# Nanobody variants against a Geminicoccus cupin domain-containing protein

Target, a cupin domain-containing protein from Geminicoccus: MTNPRPQAFDPDLAIPPEGEATLEGYASDDGVLTTGTWTHAGGRLSAEFAYDEVCILLSGHVRLTDHSGYTAEFKAGETFVIPKGFKGTWETIEPVLKHYVIFDPSRKTS

Starting nanobody and initial baseline, numbered sequentially along the chain: QVQLVESGGGLVQPGRSLRLSCAASGYNISLKSVAWYRQAPGKQRELVASINGHGNKLYADSVKGRFTISRDNGKNTVYLQMNSLKPEDTAVYYCNVPSYQYWGQGTQVTVSS

Predicted structure:
Amino acid sequence: MTNPRPQAFDPDLAIPPEGEATLEGYASDDGVLTTGTWTHAGGRLSAEFAYDEVCILLSGHVRLTDHSGYTAEFKAGETFVIPKGFKGTWETIEPVLKHYVIFDPSRKTS
Amino acid sequence: QVQLVESGGGLVQPGRSLRLSCAASGYNISLKSVAWYRQAPGKQRELVASINGHGNKLYADSVKGRFTISRDNGKNTVYLQMNSLKPEDTAVYYCNVPSYQYWGQGTQVTVSS
Repeated sequence: MTNPRPQAFDPDLAIPPEGEATLEGYASDDGVLTTGTWTHAGGRLSAEFAYDEVCILLSGHVRLTDHSGYTAEFKAGETFVIPKGFKGTWETIEPVLKHYVIFDPSRKTS
Repeated sequence: QVQLVESGGGLVQPGRSLRLSCAASGYNISLKSVAWYRQAPGKQRELVASINGHGNKLYADSVKGRFTISRDNGKNTVYLQMNSLKPEDTAVYYCNVPSYQYWGQGTQVTVSS
């Protein structure tokens, strides 16, 4: 058997002219820890997060607003967490290139 | 060979509902993001909704509260439930697996009186 090998995130996933793109990366055997890269061209999306997600913003500018009106903004170079249970709006103000790490213990099967 | 087949489109009156299906073959989509896009004549293709492998759902503002994306991993299929349809929802609807840039052939939805 070979040793498990370290993996890099893809730093260069293209931002499409519209919509989104995703490159799934590492996933633990039980699916609890997953990583990848996500890009989004712009605009406002409604989202509900059922898991904790660490976001590493390589480029872009994002605004997150919850249903109470609380707003947080993040720009390129920042790392932030969207906690499990967040419901609200993800607004891509400038095109986003983001690495993500998801912790989702509900992915354990049976 | 990956194949995505959309179905469930049609002609309906405003206020009615349709359920679109995107069935995948040759590839297991259970851990992948899947998205619905639409394109009206003369307009750019736009993201309508997406669902990731963890069940996170994203919706464009124009369909928020009216459309619901879901998946059935046992059938390797993603659905778009479209309620309270409006004439501006008229478009060809495509499903897409963003990781591989695979696209279906589309299904026409027409909402008119």

Nothing was measured in an assay; all structures and effects on binding are a model's predictions.

1. K32Y+A35Y made the modelled interface deteriorate sharply. In CDR1, K32 had only grazed target E24, and A35 target E20. The variant could not be placed reliably, so the idea that two large rings crowded the site remains an inference.

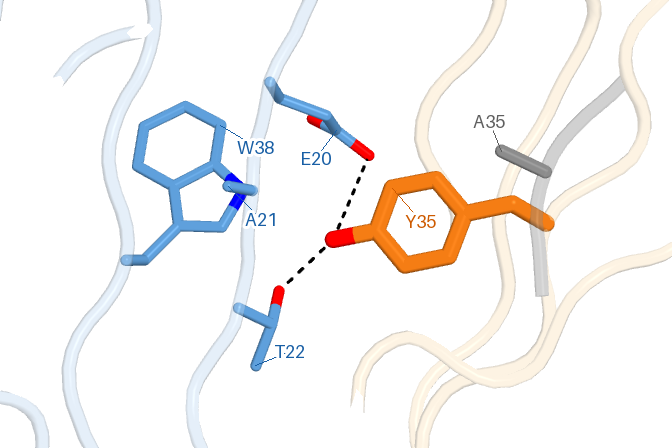
A35Y near target E20, A21, T22 and W38, with the old side chain in gray, the new one in orange and target residues in blue. The close-ups each come from a single predicted structure, whose polar contacts are dashed; the text counts only contacts that most of the models share.

2. Predicted affinity was far lower with K32E+N52E. N52, in CDR2, had hydrogen-bonded to target Y51, while K32 lay near target E24. No dependable binding mode emerged, perhaps because two added negative charges suited this acidic surface poorly.

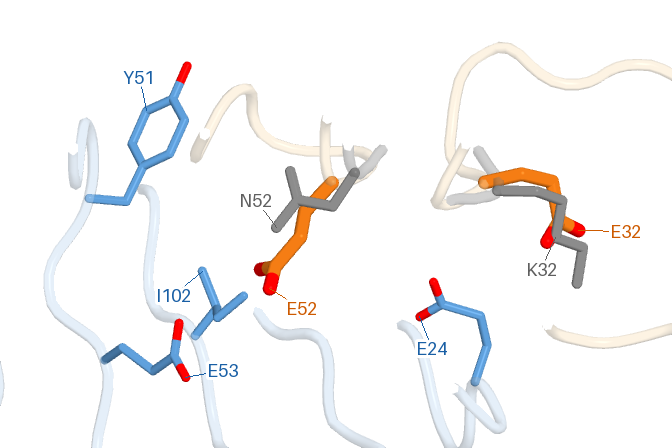
N52E and K32E with target E24, Y51, E53 and I102.

3. With K32L+L58Y, predicted affinity was much lower. L58, in CDR2, had rested against target W38, L45 and A47, a hydrophobic patch that may have had little room for tyrosine. The variant's position was uncertain, and the effect of removing the lysine could not be separated out.

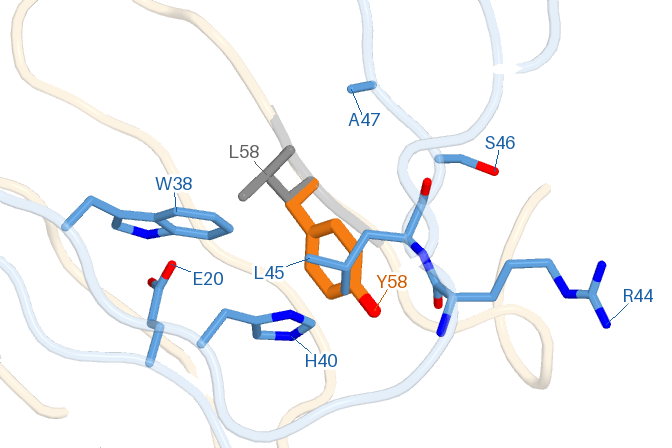
L58Y, superimposed on the baseline, with target W38, L45, S46 and A47.

4. K57S, in CDR2, lowered predicted affinity. The lysine had made only marginal contact with target S46, A47 and E48, yet the serine variant had no reliable placement. Such light contacts did not explain the loss.

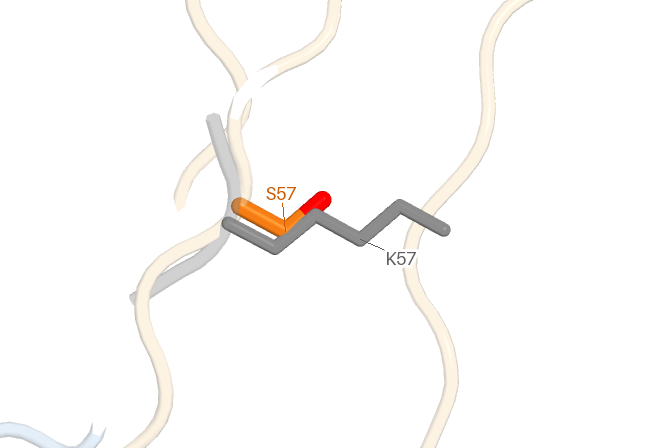
K57S, with no target residue close enough to be drawn.

5. The modelled interface deteriorated with G53F. This CDR2 glycine had hydrogen-bonded through its backbone to target R107. Phenylalanine lay against target T34 and R107 but lost that bond, suggesting that nonpolar contact was an inadequate replacement.

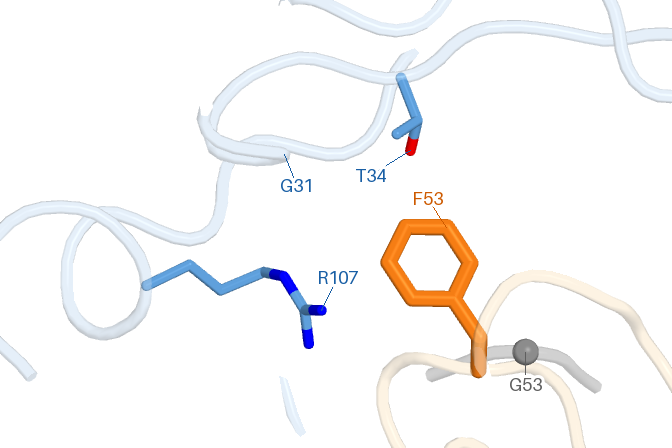
G53F with target G31, T34 and R107.

6. L31Y left predicted affinity about the same. In CDR1, leucine and tyrosine both leaned on target R107. Binder H54 gained a hydrogen bond to R107 and binder D61 a backbone bond to target R44, while binder L47 lost contact with target G19. The edit was not kept.

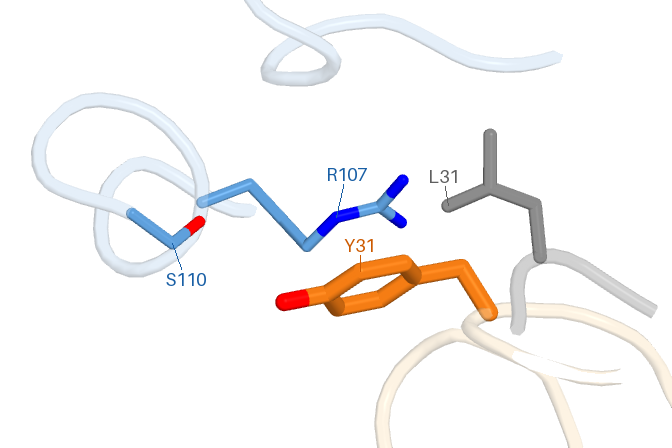
L31Y with target R107 and S110.

7. K32R+H54K brought a steep deterioration of the modelled interface. H54, in CDR2, had hydrogen-bonded to target T34 and D104 while nestling among T34, Y51, I102, D104 and R107. The variant could not be positioned with confidence. A flexible lysine probably could not replace the ring's fit and polar bonds, although the arginine near target E24 may also have contributed.

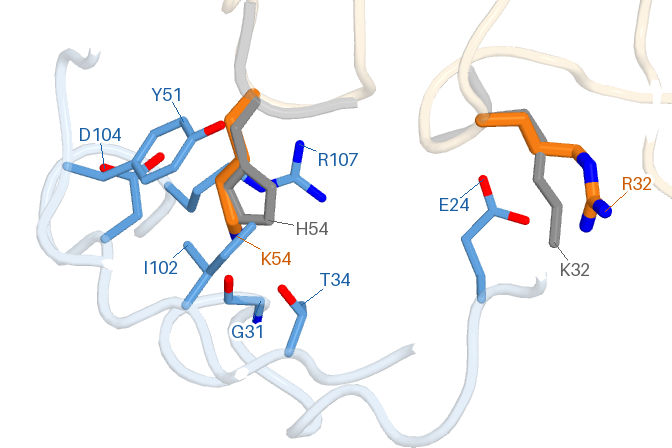
H54K and K32R, superimposed on the baseline, with target E24, T34, Y51, I102, D104 and R107.

8. For N52L+L58D, predicted affinity was far lower. Leucine could not make N52's side-chain hydrogen bond to target Y51, and aspartate put a charge where L58 had met the target's hydrophobic patch. Either mismatch could explain why no trustworthy arrangement was found.

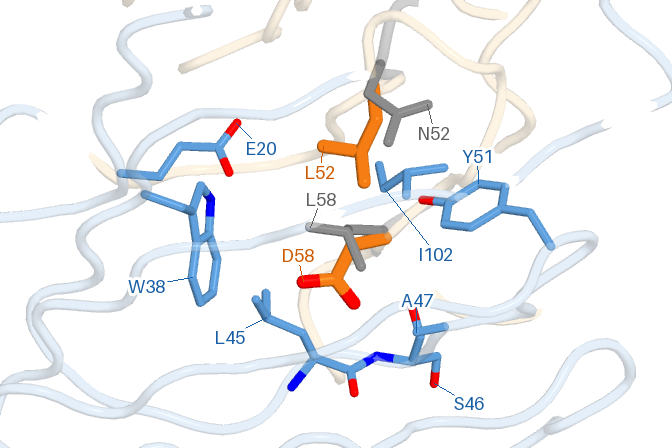
L58D and N52L, superimposed on the baseline, with target W38, L45, A47 and Y51.

9. G53R raised predicted affinity and became the baseline. Arginine kept the backbone hydrogen bond to target R107 and added contact with T34, despite bringing its positive charge close to R107. Binder K32 also formed a salt bridge with target E24, while binder L47 lost target G19. Unlike phenylalanine, arginine added contact without sacrificing the polar link, which may explain the gain.

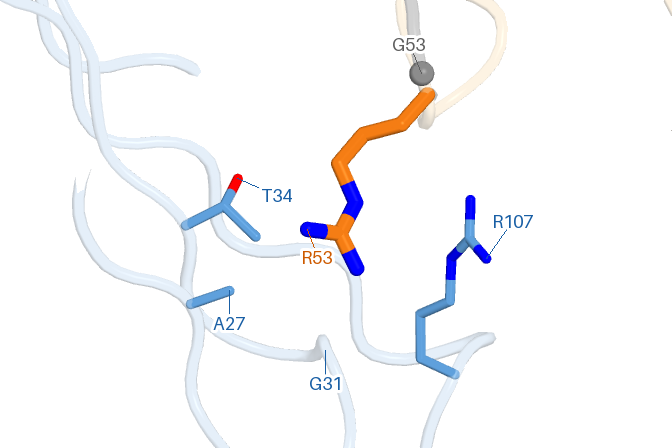
G53R with target A27, G31, T34 and R107.

10. The modelled interface deteriorated badly with S50N, in CDR2. Like serine, asparagine hydrogen-bonded to target E20, and it also pressed against that residue, but binder S33 lost contact with target T22. These changes hardly accounted for so large a loss; the position may simply need a small side chain.

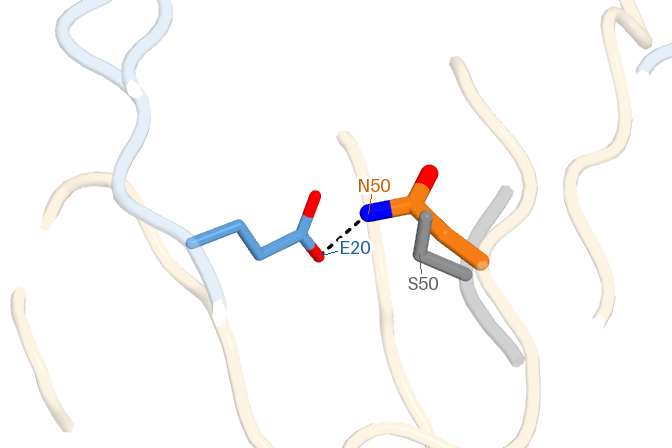
S50N with target E20.

11. R53E+L58F gave much lower predicted affinity. Glutamate kept the backbone bond to target R107, but lost T34 and sat near the like charge of target E24. Phenylalanine retained target L45 and A47 while exchanging W38 for F49, and binder S33 lost target T22. Both repulsion and an altered hydrophobic fit were plausible causes.

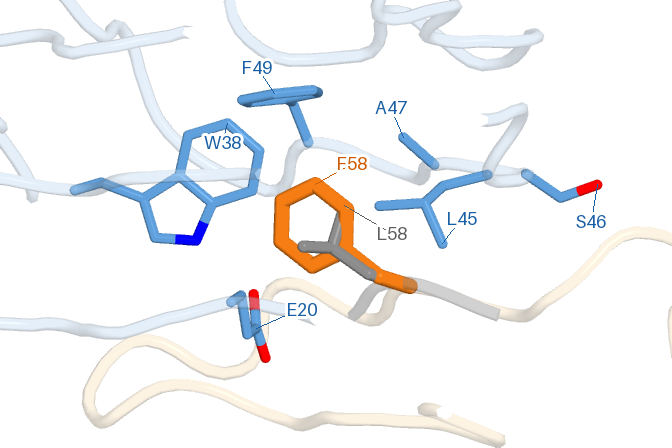
L58F with target W38, L45, A47 and F49.

12. With N56G+Y100R, the modelled interface improved, and both edits were carried forward. N56, in CDR2, had contacted target F49 and hydrogen-bonded to target E53 and the backbone of A50; glycine merely brushed target Y51. Neither residue at binder position 100, in CDR3, made a lasting contact. Binder N52 regained its bond to Y51, while binder K57 lost a backbone bond to target E48. Glycine may have let CDR2 settle, or arginine may have complemented the acidic target, but neither was tested alone.

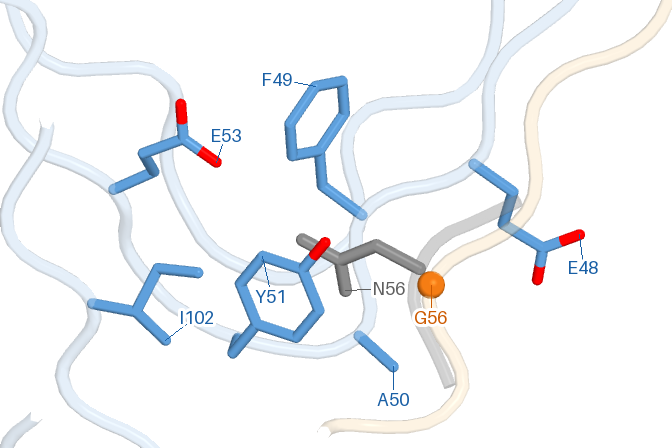
N56G with target F49, A50, Y51 and E53.

13. Predicted affinity was far higher with L31W+P98G, which became the baseline. L31 had by then only skimmed target E24, whereas tryptophan lay against target R107. In CDR3, proline had touched target A21; glycine instead formed a backbone hydrogen bond with the strand residue T22. Glycine is flexible and has the amide hydrogen that proline lacks, which may have helped, although the two edits could not be separated.

Elsewhere, binder Q44 reached target E18, and binder R53 gained contact with target E24 and a hydrogen bond to the Y26 backbone. These gains came despite the loss of E24's salt bridge with binder K32 and its hydrogen bond with binder S99.

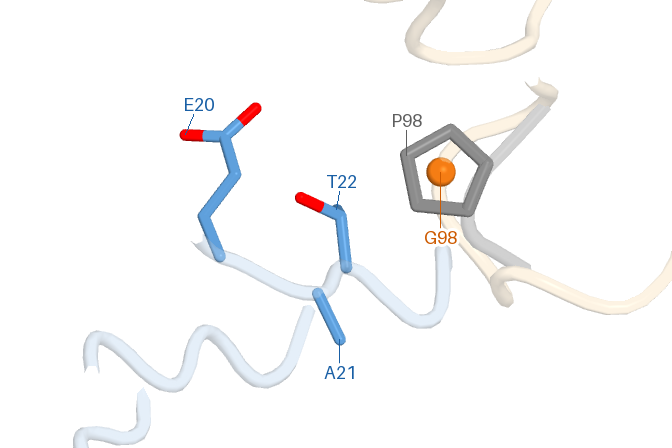
P98G with target E20, A21 and T22.

14. S33H+R53L caused a large deterioration of the modelled interface. Histidine, in CDR1, kept contact with target T22 but traded serine's two hydrogen bonds to E24 for one to E20. Leucine could not reproduce arginine's bonds to the backbone of target Y26 and T35, and made only faint contacts. Binder R100 also lost a bond to the E20 backbone. The lost polar links probably outweighed the new contacts of binder D61 with target R44 and binder S99 with T22.

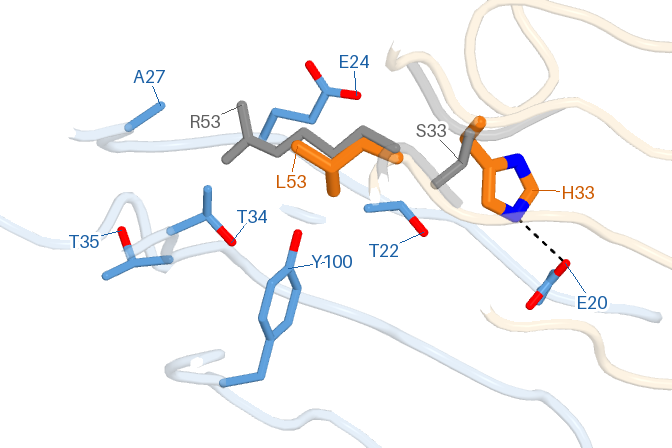
R53L and S33H with target E20, T22, E24, T34 and T35.

15. After G56A, predicted affinity was lower. Alanine touched target Y51 more firmly than glycine had, but binder L58 lost contact with target W38. Even one methyl group may have shifted CDR2, consistent with the earlier gain when asparagine was replaced here.

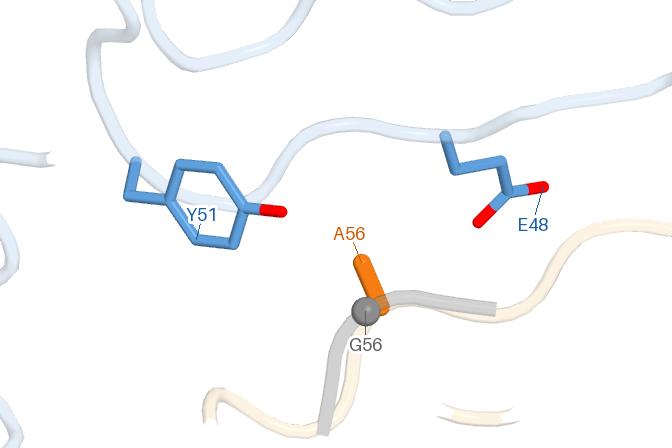
G56A with target E48 and Y51.

16. S50H+N52Y left predicted affinity much lower. Both edits put rings in place of compact residues that had hydrogen-bonded to target E20 and Y51, respectively. The variant's placement was unreliable, but crowding would agree with the earlier losses whenever either position was enlarged.

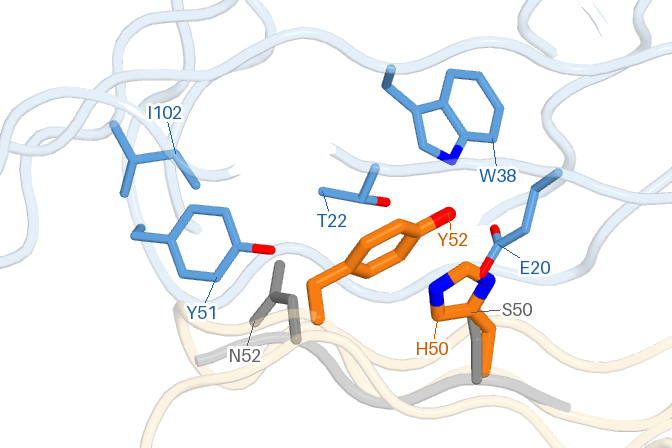
N52Y and S50H, superimposed on the baseline, with target E20, W38 and Y51.

17. The modelled interface deteriorated with A35P+R53K. Proline, like alanine, scarcely reached target E20. Lysine kept contact with target T34 and made a backbone bond to R107, but lacked arginine's contact with E24 and bonds to Y26 and T35. Binder S33 also lost a hydrogen bond to E24. Positive charge alone may have been insufficient, though proline could also have distorted the binder's backbone.

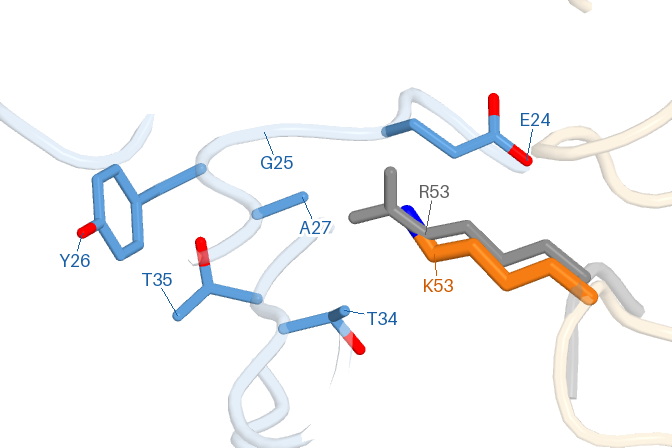
R53K with target E24, Y26, T34 and T35.

The best design was variant 13, carrying L31W+G53R+N56G+P98G+Y100R. Its interface was modelled with confidence, and its predicted affinity was far higher than the starting nanobody's.

Final sequence: QVQLVESGGGLVQPGRSLRLSCAASGYNISWKSVAWYRQAPGKQRELVASINRHGGKLYADSVKGRFTISRDNGKNTVYLQMNSLKPEDTAVYYCNVGSRQYWGQGTQVTVSS

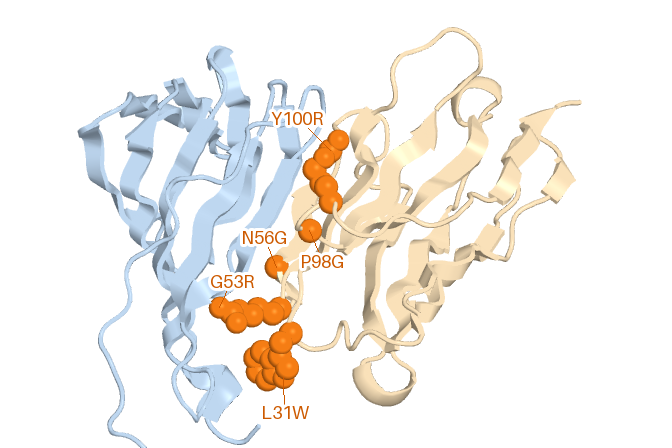
The whole final complex, with the target in pale blue, the binder in pale orange and side chains that differ from the start as orange spheres.

The predictions favored a binder that followed the target's acidic stretch from E18 to E24 with small polar residues, backbone hydrogen bonds and positive charges. In the final model, binder S50 bonded to E20 and S33 to E24, while G98 and S99 paired with the T22 backbone. Binder R45 and R100 formed salt bridges with E18, and Y37 and R100 bonded to the E20 backbone.

In CDR2, the models favored a compact N52 for target Y51, arginine at 53 to reach the target backbone at Y26 and T35, and histidine at 54 between target T34 and D104. Glycine suited position 56, and leucine at 58 fitted target W38, L45 and A47. Binder W31 covered target R107, while binder Y59 and D61 held target S46 and R44.

The predictions argued against replacing K57, adding bulk at binder positions 33, 35, 50, 52, 56 or 58, introducing acidic residues near this surface, or giving up the polar bonds of R53 and H54. Many of these preferences came from paired edits, so they are less certain than those for positions 50, 53, 56 and 57, which were also changed singly.